The target is SpoIIAA, an anti-anti-sigma regulatory factor from Brachyspira.

Target sequence: MVRTIIEDKTAIINIEKNIISENVDILEEKLNYVKNAGVLNLIFDFHNIEYMCSSALGLIASALRLSGENGGVVYFCSLSKQLKSLFEATKFLTIVNTADNIDEALKNIK

Starting binder: MSEEKRKKAREVGLQVLSSMPQAAEMVKSGRLSVRGLFEVQSVIAEYNGVTLKEVMKVVEEEDFPDEYKLSKKNREELYKQYKKLLQ

Here is the predicted structure of the unmutated complex.
Amino acid sequence: MVRTIIEDKTAIINIEKNIISENVDILEEKLNYVKNAGVLNLIFDFHNIEYMCSSALGLIASALRLSGENGGVVYFCSLSKQLKSLFEATKFLTIVNTADNIDEALKNIK
Amino acid sequence: MSEEKRKKAREVGLQVLSSMPQAAEMVKSGRLSVRGLFEVQSVIAEYNGVTLKEVMKVVEEEDFPDEYKLSKKNREELYKQYKKLLQ
């Protein structure tokens, strides 16, 4: 399940289930909604997921591109060891901030 | 390419190359696709004010330390696929 909450100029994207080929279109739909809403900052919460397919990486990269163009800040929260390894191998963490949870990320943005 | 952009492209190139052994293993195992890797690296370059094309040019032209280089074959194959994606 992918849930989105837009608060002010920040979108909180909760990803609570591994993203595989069969469900990645749900992530795409939610990220398109966030992009069309014109938010500045993104908080991704990867609570309890250990895997995402490469298509999901591309969708997240597209959202980050838009946020970066607008000068926004991006946080990845609740990273499992498995996801952290993926993001380290791709160097994704060099352009985002990390936090233990959404509340910590929100404090640093606000 | 300006000298300032070349310096940033070199910095991104070192970052990318340092992780390529891990990334290449993930591509081999199917954990990561070339398209996905390309898209993440492209955004990283853009966040640093350069394009991935510029990064690849600098990596190809300059003499990077051997400890960051992939094997010749793996590097050539990966960059060949990236060039197709950049067209």
């Amino acid at each position: 399940m992918v849930r989105t909450i837009i608060e002010d100029k920040t979108a909180i994207i909760n990803i609570e289930k591994n993203i595989i080929s069969e469900n990645v279109d749900i992530l795409e739909e939610k990220l398109n909604y966030v992009k069309n809403a014109g938010v500045l900052n993104l908080i991704f919460d990867f609570h309890n997921i250990e895997y995402m397919c490469s298509s999901a990486l591309g969708l997240i990269a597209s959202a980050l591109r838009l946020s970066g163009e607008n000068g926004g800040v991006v946080y990845f929260c609740s990273l499992s060891k498995q996801l952290k390894s993926l993001f380290e191998a791709t160097k994704f963490l060099t352009i985002v901030n990390t936090a233990d949870n959404i509340d910590e990320a929100l404090k640093n943005i606000k | 390419m300006s000298e300032e952009k070349r310096k940033k492209a070199r910095e991104v190139g070192l970052q990318v190359l340092s992780s390529m052994p891990q990334a290449a293993e993930m591509v081999k195992s199917g954990r990561l696709s070339v398209r996905g890797l390309f898209e993440v690296q492209s955004v990283i370059a853009e966040y640093n004010g350069v394009t991935l094309k510029e990064v690849m040019k600098v990596v190809e032209e300059e003499d990077f330390p051997d400890e960051y280089k992939l094997s010749k074959k793996n590097r050539e194959e990966l960059y060949k696929q990236y060039k197709k994606l950049l067209q």

All structures and binding effects described here are computed predictions, not measurements.

Candidate 1 makes the change V43Y in the starting binder, and the modelled interface deteriorates sharply. V43, on helix 2, rests against target A61 and R65, whereas the tyrosine variant cannot be placed reliably. The ring is probably too large to sit so close to the target helix.

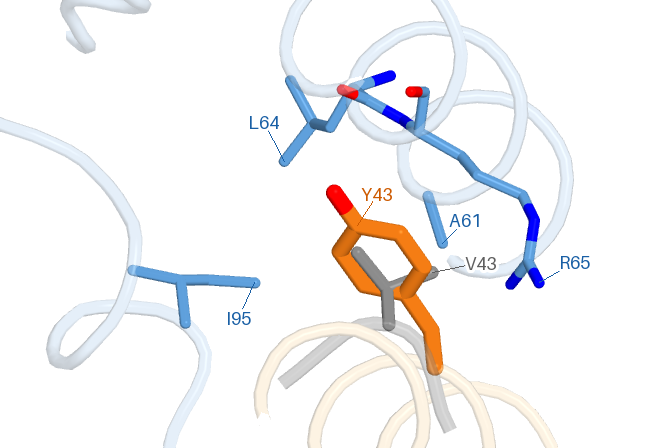
V43Y, with the old side chain gray, the new one orange, and target A61, L64, R65 and I95 blue. The close-ups each come from a single predicted structure, whose polar contacts are dashed; the text counts only contacts that most of the models share.

Candidate 2 combines S33D and Q81K and scores below the incumbent, still the starting design. Loop position 33 keeps its backbone hydrogen bond to target S54, and position 81, on helix 4, has no lasting target contact either way. The contacts do not explain the loss.

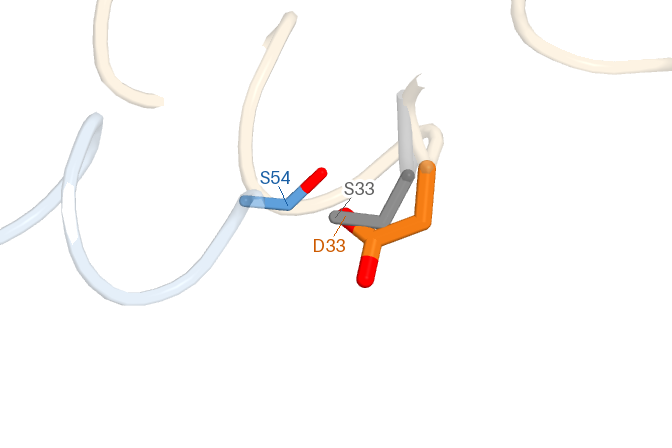
S33D beside target S54.

Candidate 3, S33Y with V40I, is predicted to weaken binding. Y33 keeps the backbone bond and leans on target S54, while I40, on helix 2, reaches target L57 as well as T90 and F92. However, binder S19, M26 and L37 lose interactions with target A89 or T90, suggesting that the added bulk shifts the binder.

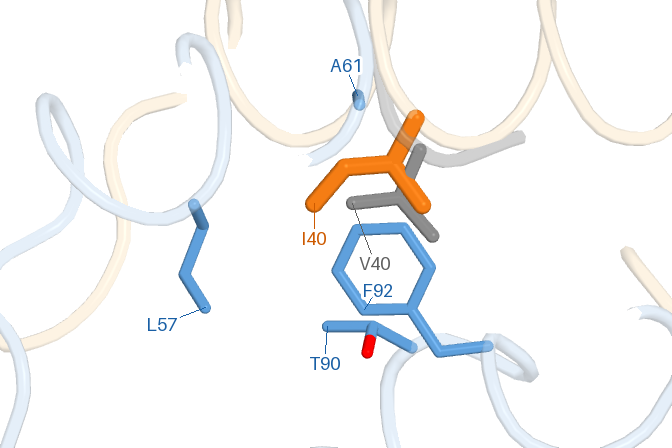
V40I among target L57, A61, T90 and F92.

Candidate 4 pairs L37R with I44V on helix 2, and predicted affinity increases. R37 meets target T90 as leucine did, and the smaller V44 keeps target I95 but leaves K91. Binder Q22 and M26 gain target S85 and binder V40 gains L57, though binder Q15 loses T94. A smaller residue at 44 may let the helices settle, but neither change is isolated. Both carry forward.

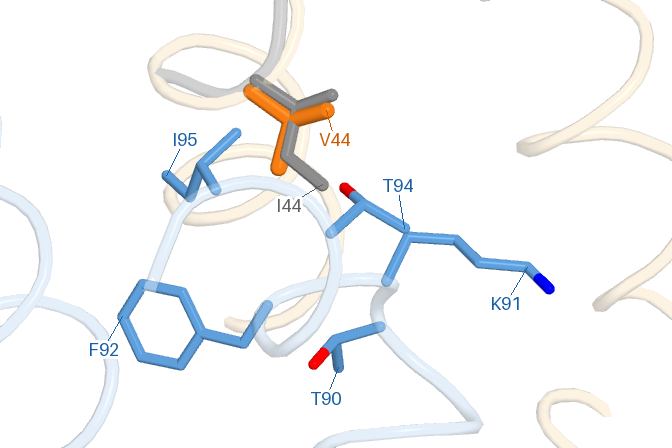
I44V with target T90, K91, F92, T94 and I95.

Candidate 5 introduces A24V and R37L and scores above the incumbent, replacing it. The restored leucine still lies against target T90, whose methyl group may suit a nonpolar partner. Position 24, on helix 1, has no stable target contact, and binder Q22 loses its bond to the target S85 backbone, so the source of the gain is unclear.

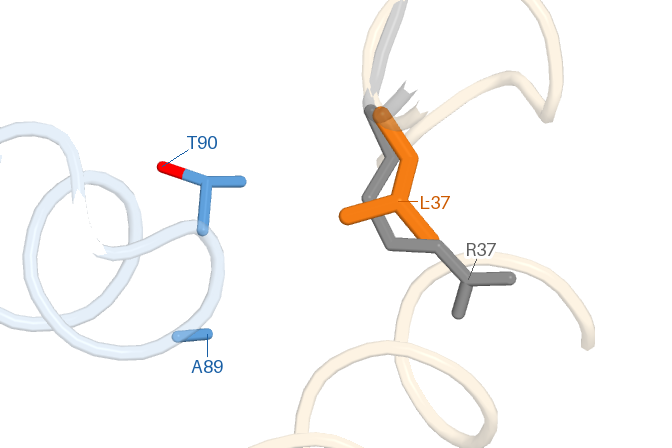
R37L next to target A89 and T90.

Candidate 6, S42Q, leaves predicted affinity essentially unchanged. Serine and glutamine alike only graze target R65 from helix 2, which suggests a peripheral position. The incumbent stays.

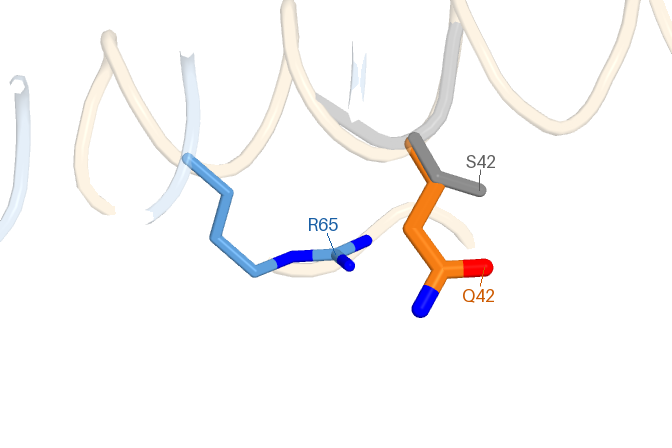
S42Q near target R65.

Candidate 7 carries E39D and V44R, and the predicted effect is strongly negative. D39, on helix 2, still meets target G58. R44 retains target K91 and I95 and hydrogen-bonds to T94, while binder Q41 gains a bond to the target T90 backbone. The cost of partly burying a long, charged side chain, or of shortening residue 39, may outweigh those bonds.

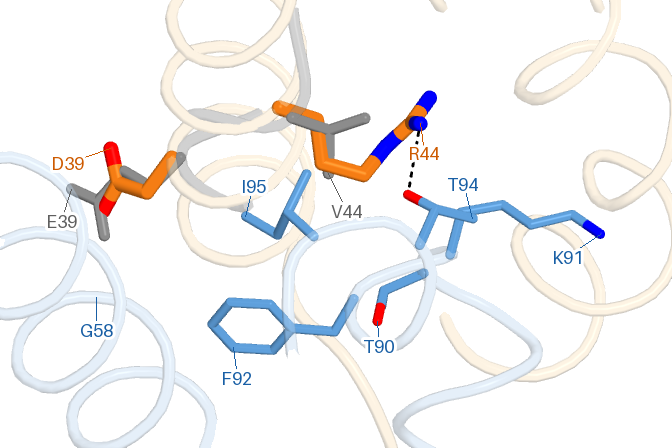
V44R and E39D with target G58, K91, T94 and I95.

With S19M and Q22M on helix 1, candidate 8 scores far below the incumbent. M19 adds contact with target E88 and M22 sits more fully against A89, but the hydrogen bond from binder S19 to the A89 backbone disappears. Methionine cannot replace that hydroxyl, a plausible part of the loss.

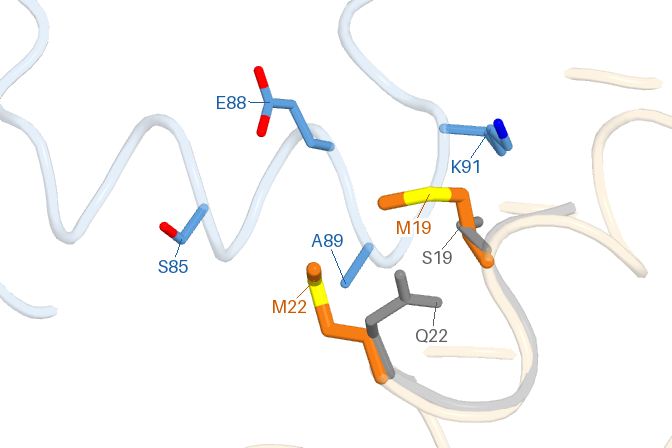
S19M and Q22M with target S85, E88, A89 and K91.

Candidate 9 makes the single change E76L, and the modelled interface improves. Neither residue at this helix 4 position holds a target contact. Elsewhere, the backbone of binder Q15 bonds to target K91 and binder Q41 bonds to the T90 backbone, although binder A23 eases off target A89 and binder E46 nears the like-charged E69. The benefit appears indirect, perhaps through the binder's own packing. This becomes the incumbent.

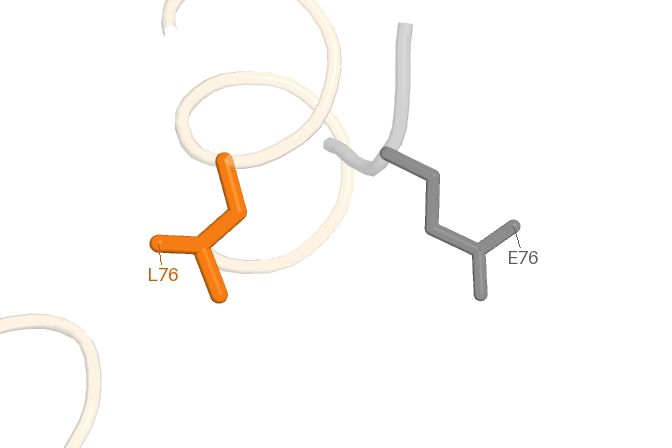
E76L, with the old binder overlaid on the new pose and no target residue near enough to draw.

For candidate 10, V34P with V44I, predicted affinity decreases steeply. Position 34 remains without a stable target contact, and I44 touches target K91 and I95, as V44 does in the incumbent. Binder Q15 loses its K91 bond and binder V43 loses target L64. Proline may alter the start of helix 2, or isoleucine may crowd the interface.

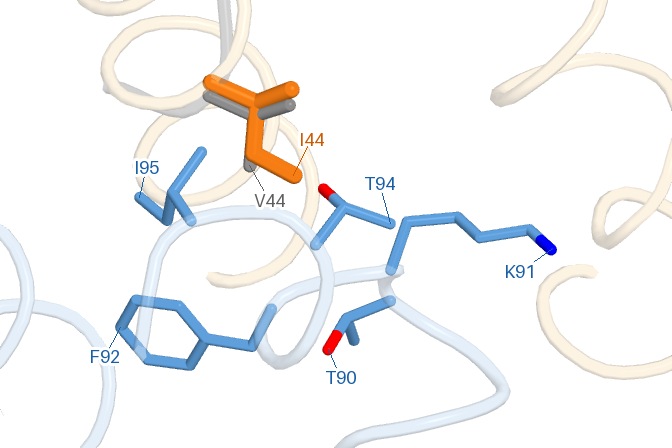
V44I among target T90, K91, F92, T94 and I95.

Candidate 11 joins A23L to E39D and is predicted to weaken binding greatly. L23 presses on target A89 and T90, where alanine only brushed A89, and D39 keeps target G58. Binder M26 comes away from target S85 and L86, so leucine may prop helix 1 outward. E39D has now appeared in two large losses, though never alone.

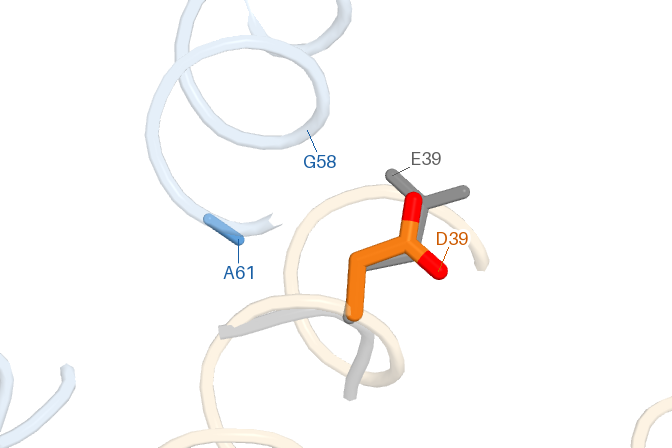
E39D near target G58 and A61.

Candidate 12, V16L, scores about level with the incumbent and is not kept. Leucine reaches target K91 more fully from helix 1, while binder Q15 trades its backbone bond to K91 for simple contact. The effects may cancel.

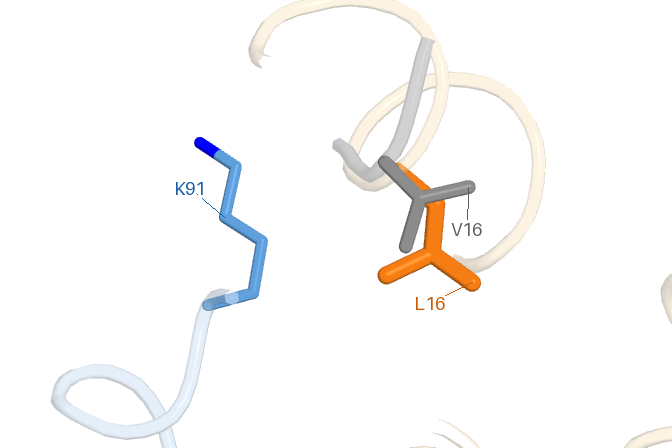
V16L beside target K91.

The predicted effect of G36S, candidate 13, is negative. Glycine on helix 2 only skims target S54, whereas serine hydrogen-bonds to its backbone and side chain. Yet binder E39 loses target G58, and binder Q41 loses its T90 bond. Even a small side chain here seems to hold the helix away.

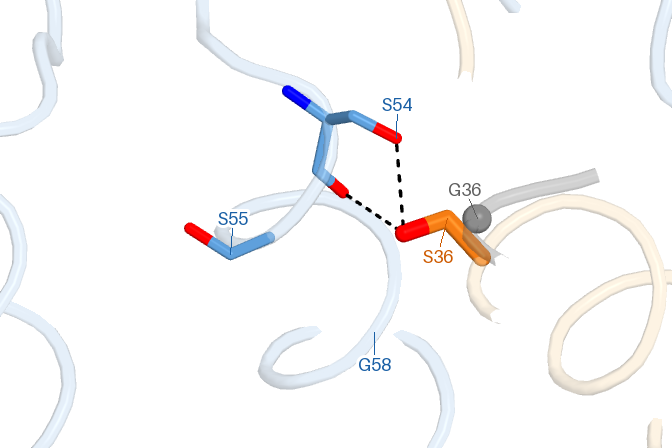
G36S with target S54, S55 and G58.

Candidate 14 combines R31G and V40I, and the modelled interface deteriorates severely. Glycine removes the loop arginine's light contacts with target E50, S54, Q82, L83 and L86, and may loosen the loop. I40 again adds target L57, and binder M26 again loses target A89, this time with S85. Either change could be responsible.

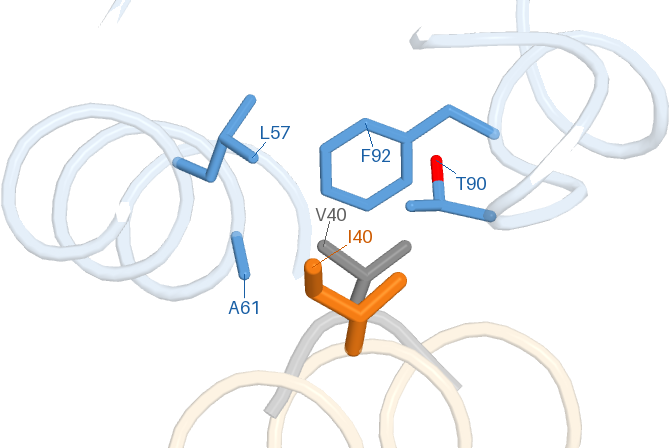
V40I with target L57, A61, T90 and F92.

Candidate 15, E46F with N48L on helix 2, falls far below the incumbent. F46 spreads over target R65, G68 and E69, removing the like-charge pairing with E69 but also the salt bridge to R65. L48 gives up a faint contact with target I95. The salt bridge may be worth more than the added nonpolar surface.

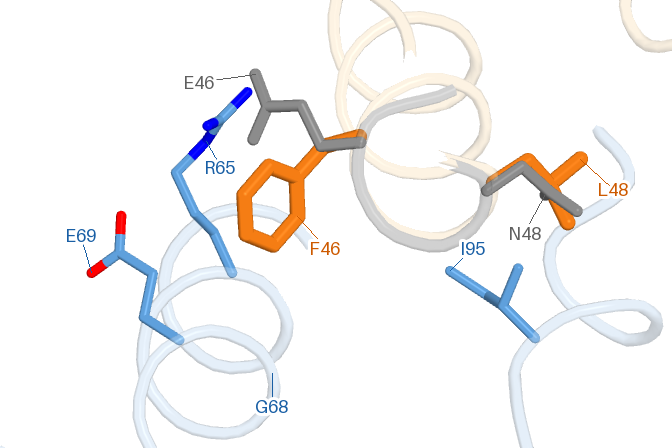
E46F and N48L with target R65, G68, E69 and I95.

Candidate 16 changes the loop with L32E and S33Y, and predicted affinity decreases sharply. The leucine contact with target T90 vanishes, and the backbone bond to target S54 passes from residue 33 to E32, with Y33 resting against S54. Binder M26 also loses target S85 and L86. Replacing a nonpolar anchor with a charge may rearrange the loop.

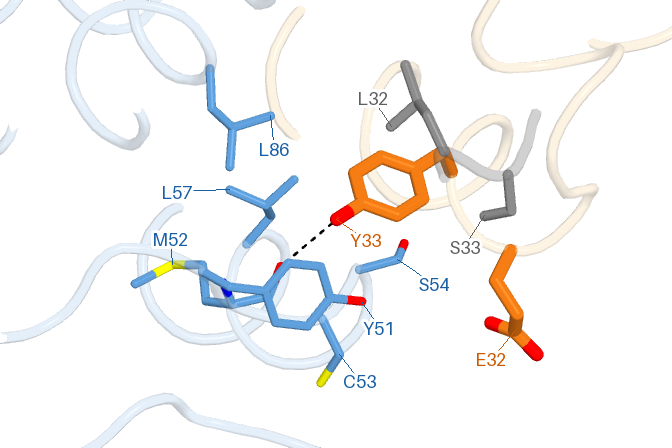
L32E and S33Y near target Y51, C53, S54 and L86, with the old binder overlaid on the new pose.

E25K and Q41F give candidate 17 a strongly negative predicted effect. Position 25, on helix 1, has no lasting target contact before or after. F41 lies against target T90 and K91 but cannot make glutamine's bond to the T90 backbone, and binder E39 loses target G58. Covering a polar backbone group with a ring is a possible cost.

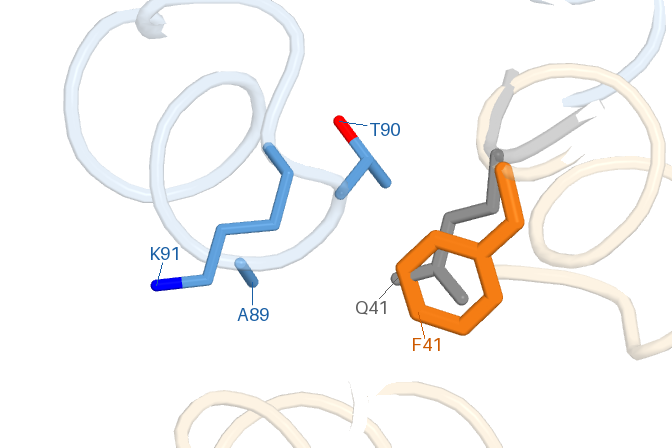
Q41F beside target A89, T90 and K91.

Candidate 18, V44I with Y47K, scores below the incumbent. I44 keeps target K91 and I95. K47, on helix 2, retains target I95 and the bond to the L64 backbone, but lacks tyrosine's bond to G68 and its ring contact with L64 and G68. Binder V43 also loses target L64 and R65. Lysine probably fills this site less well, though V44I may contribute.

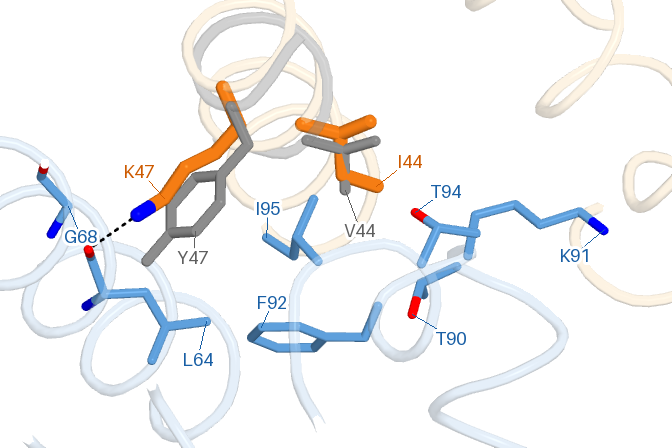
Y47K and V44I with target L64, G68, K91 and I95.

The best design is candidate 9, which carries A24V, I44V and E76L and scores far above the start, with a confidently predicted interface.

Final binder: MSEEKRKKAREVGLQVLSSMPQAVEMVKSGRLSVRGLFEVQSVVAEYNGVTLKEVMKVVEEEDFPDEYKLSKKNRLELYKQYKKLLQ

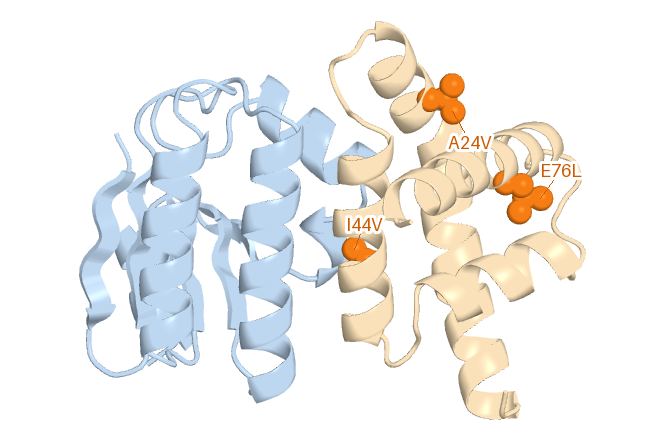
The final complex, with the target pale blue, the binder pale orange and side chains that differ from the start as orange spheres.

The predictions favor a binder whose helix 2 lies close against SpoIIAA, with glycine at 36 and compact valines at 40, 43 and 44 facing target A61, L64, T90, F92 and I95. Nonpolar binder residues M26, L32 and L37 cover target S85, L86, A89 and T90. Around them, the favored designs keep specific polar partners: binder S19, Q41 and Y47 bond to the target backbone, the backbone of binder S33 bonds to target S54, and binder E46 pairs with target R65. Away from the interface, leucine is preferred to glutamate at binder position 76.

The predictions disfavor added bulk at binder positions 36 and 43. Less certainly, because the changes come in pairs, they also disfavor larger residues at 40 and 44, aspartate at 39, disturbance of loop residues 31 to 33, and nonpolar replacements at 19, 41 and 46. A new local contact often comes at the expense of the modelled fit elsewhere.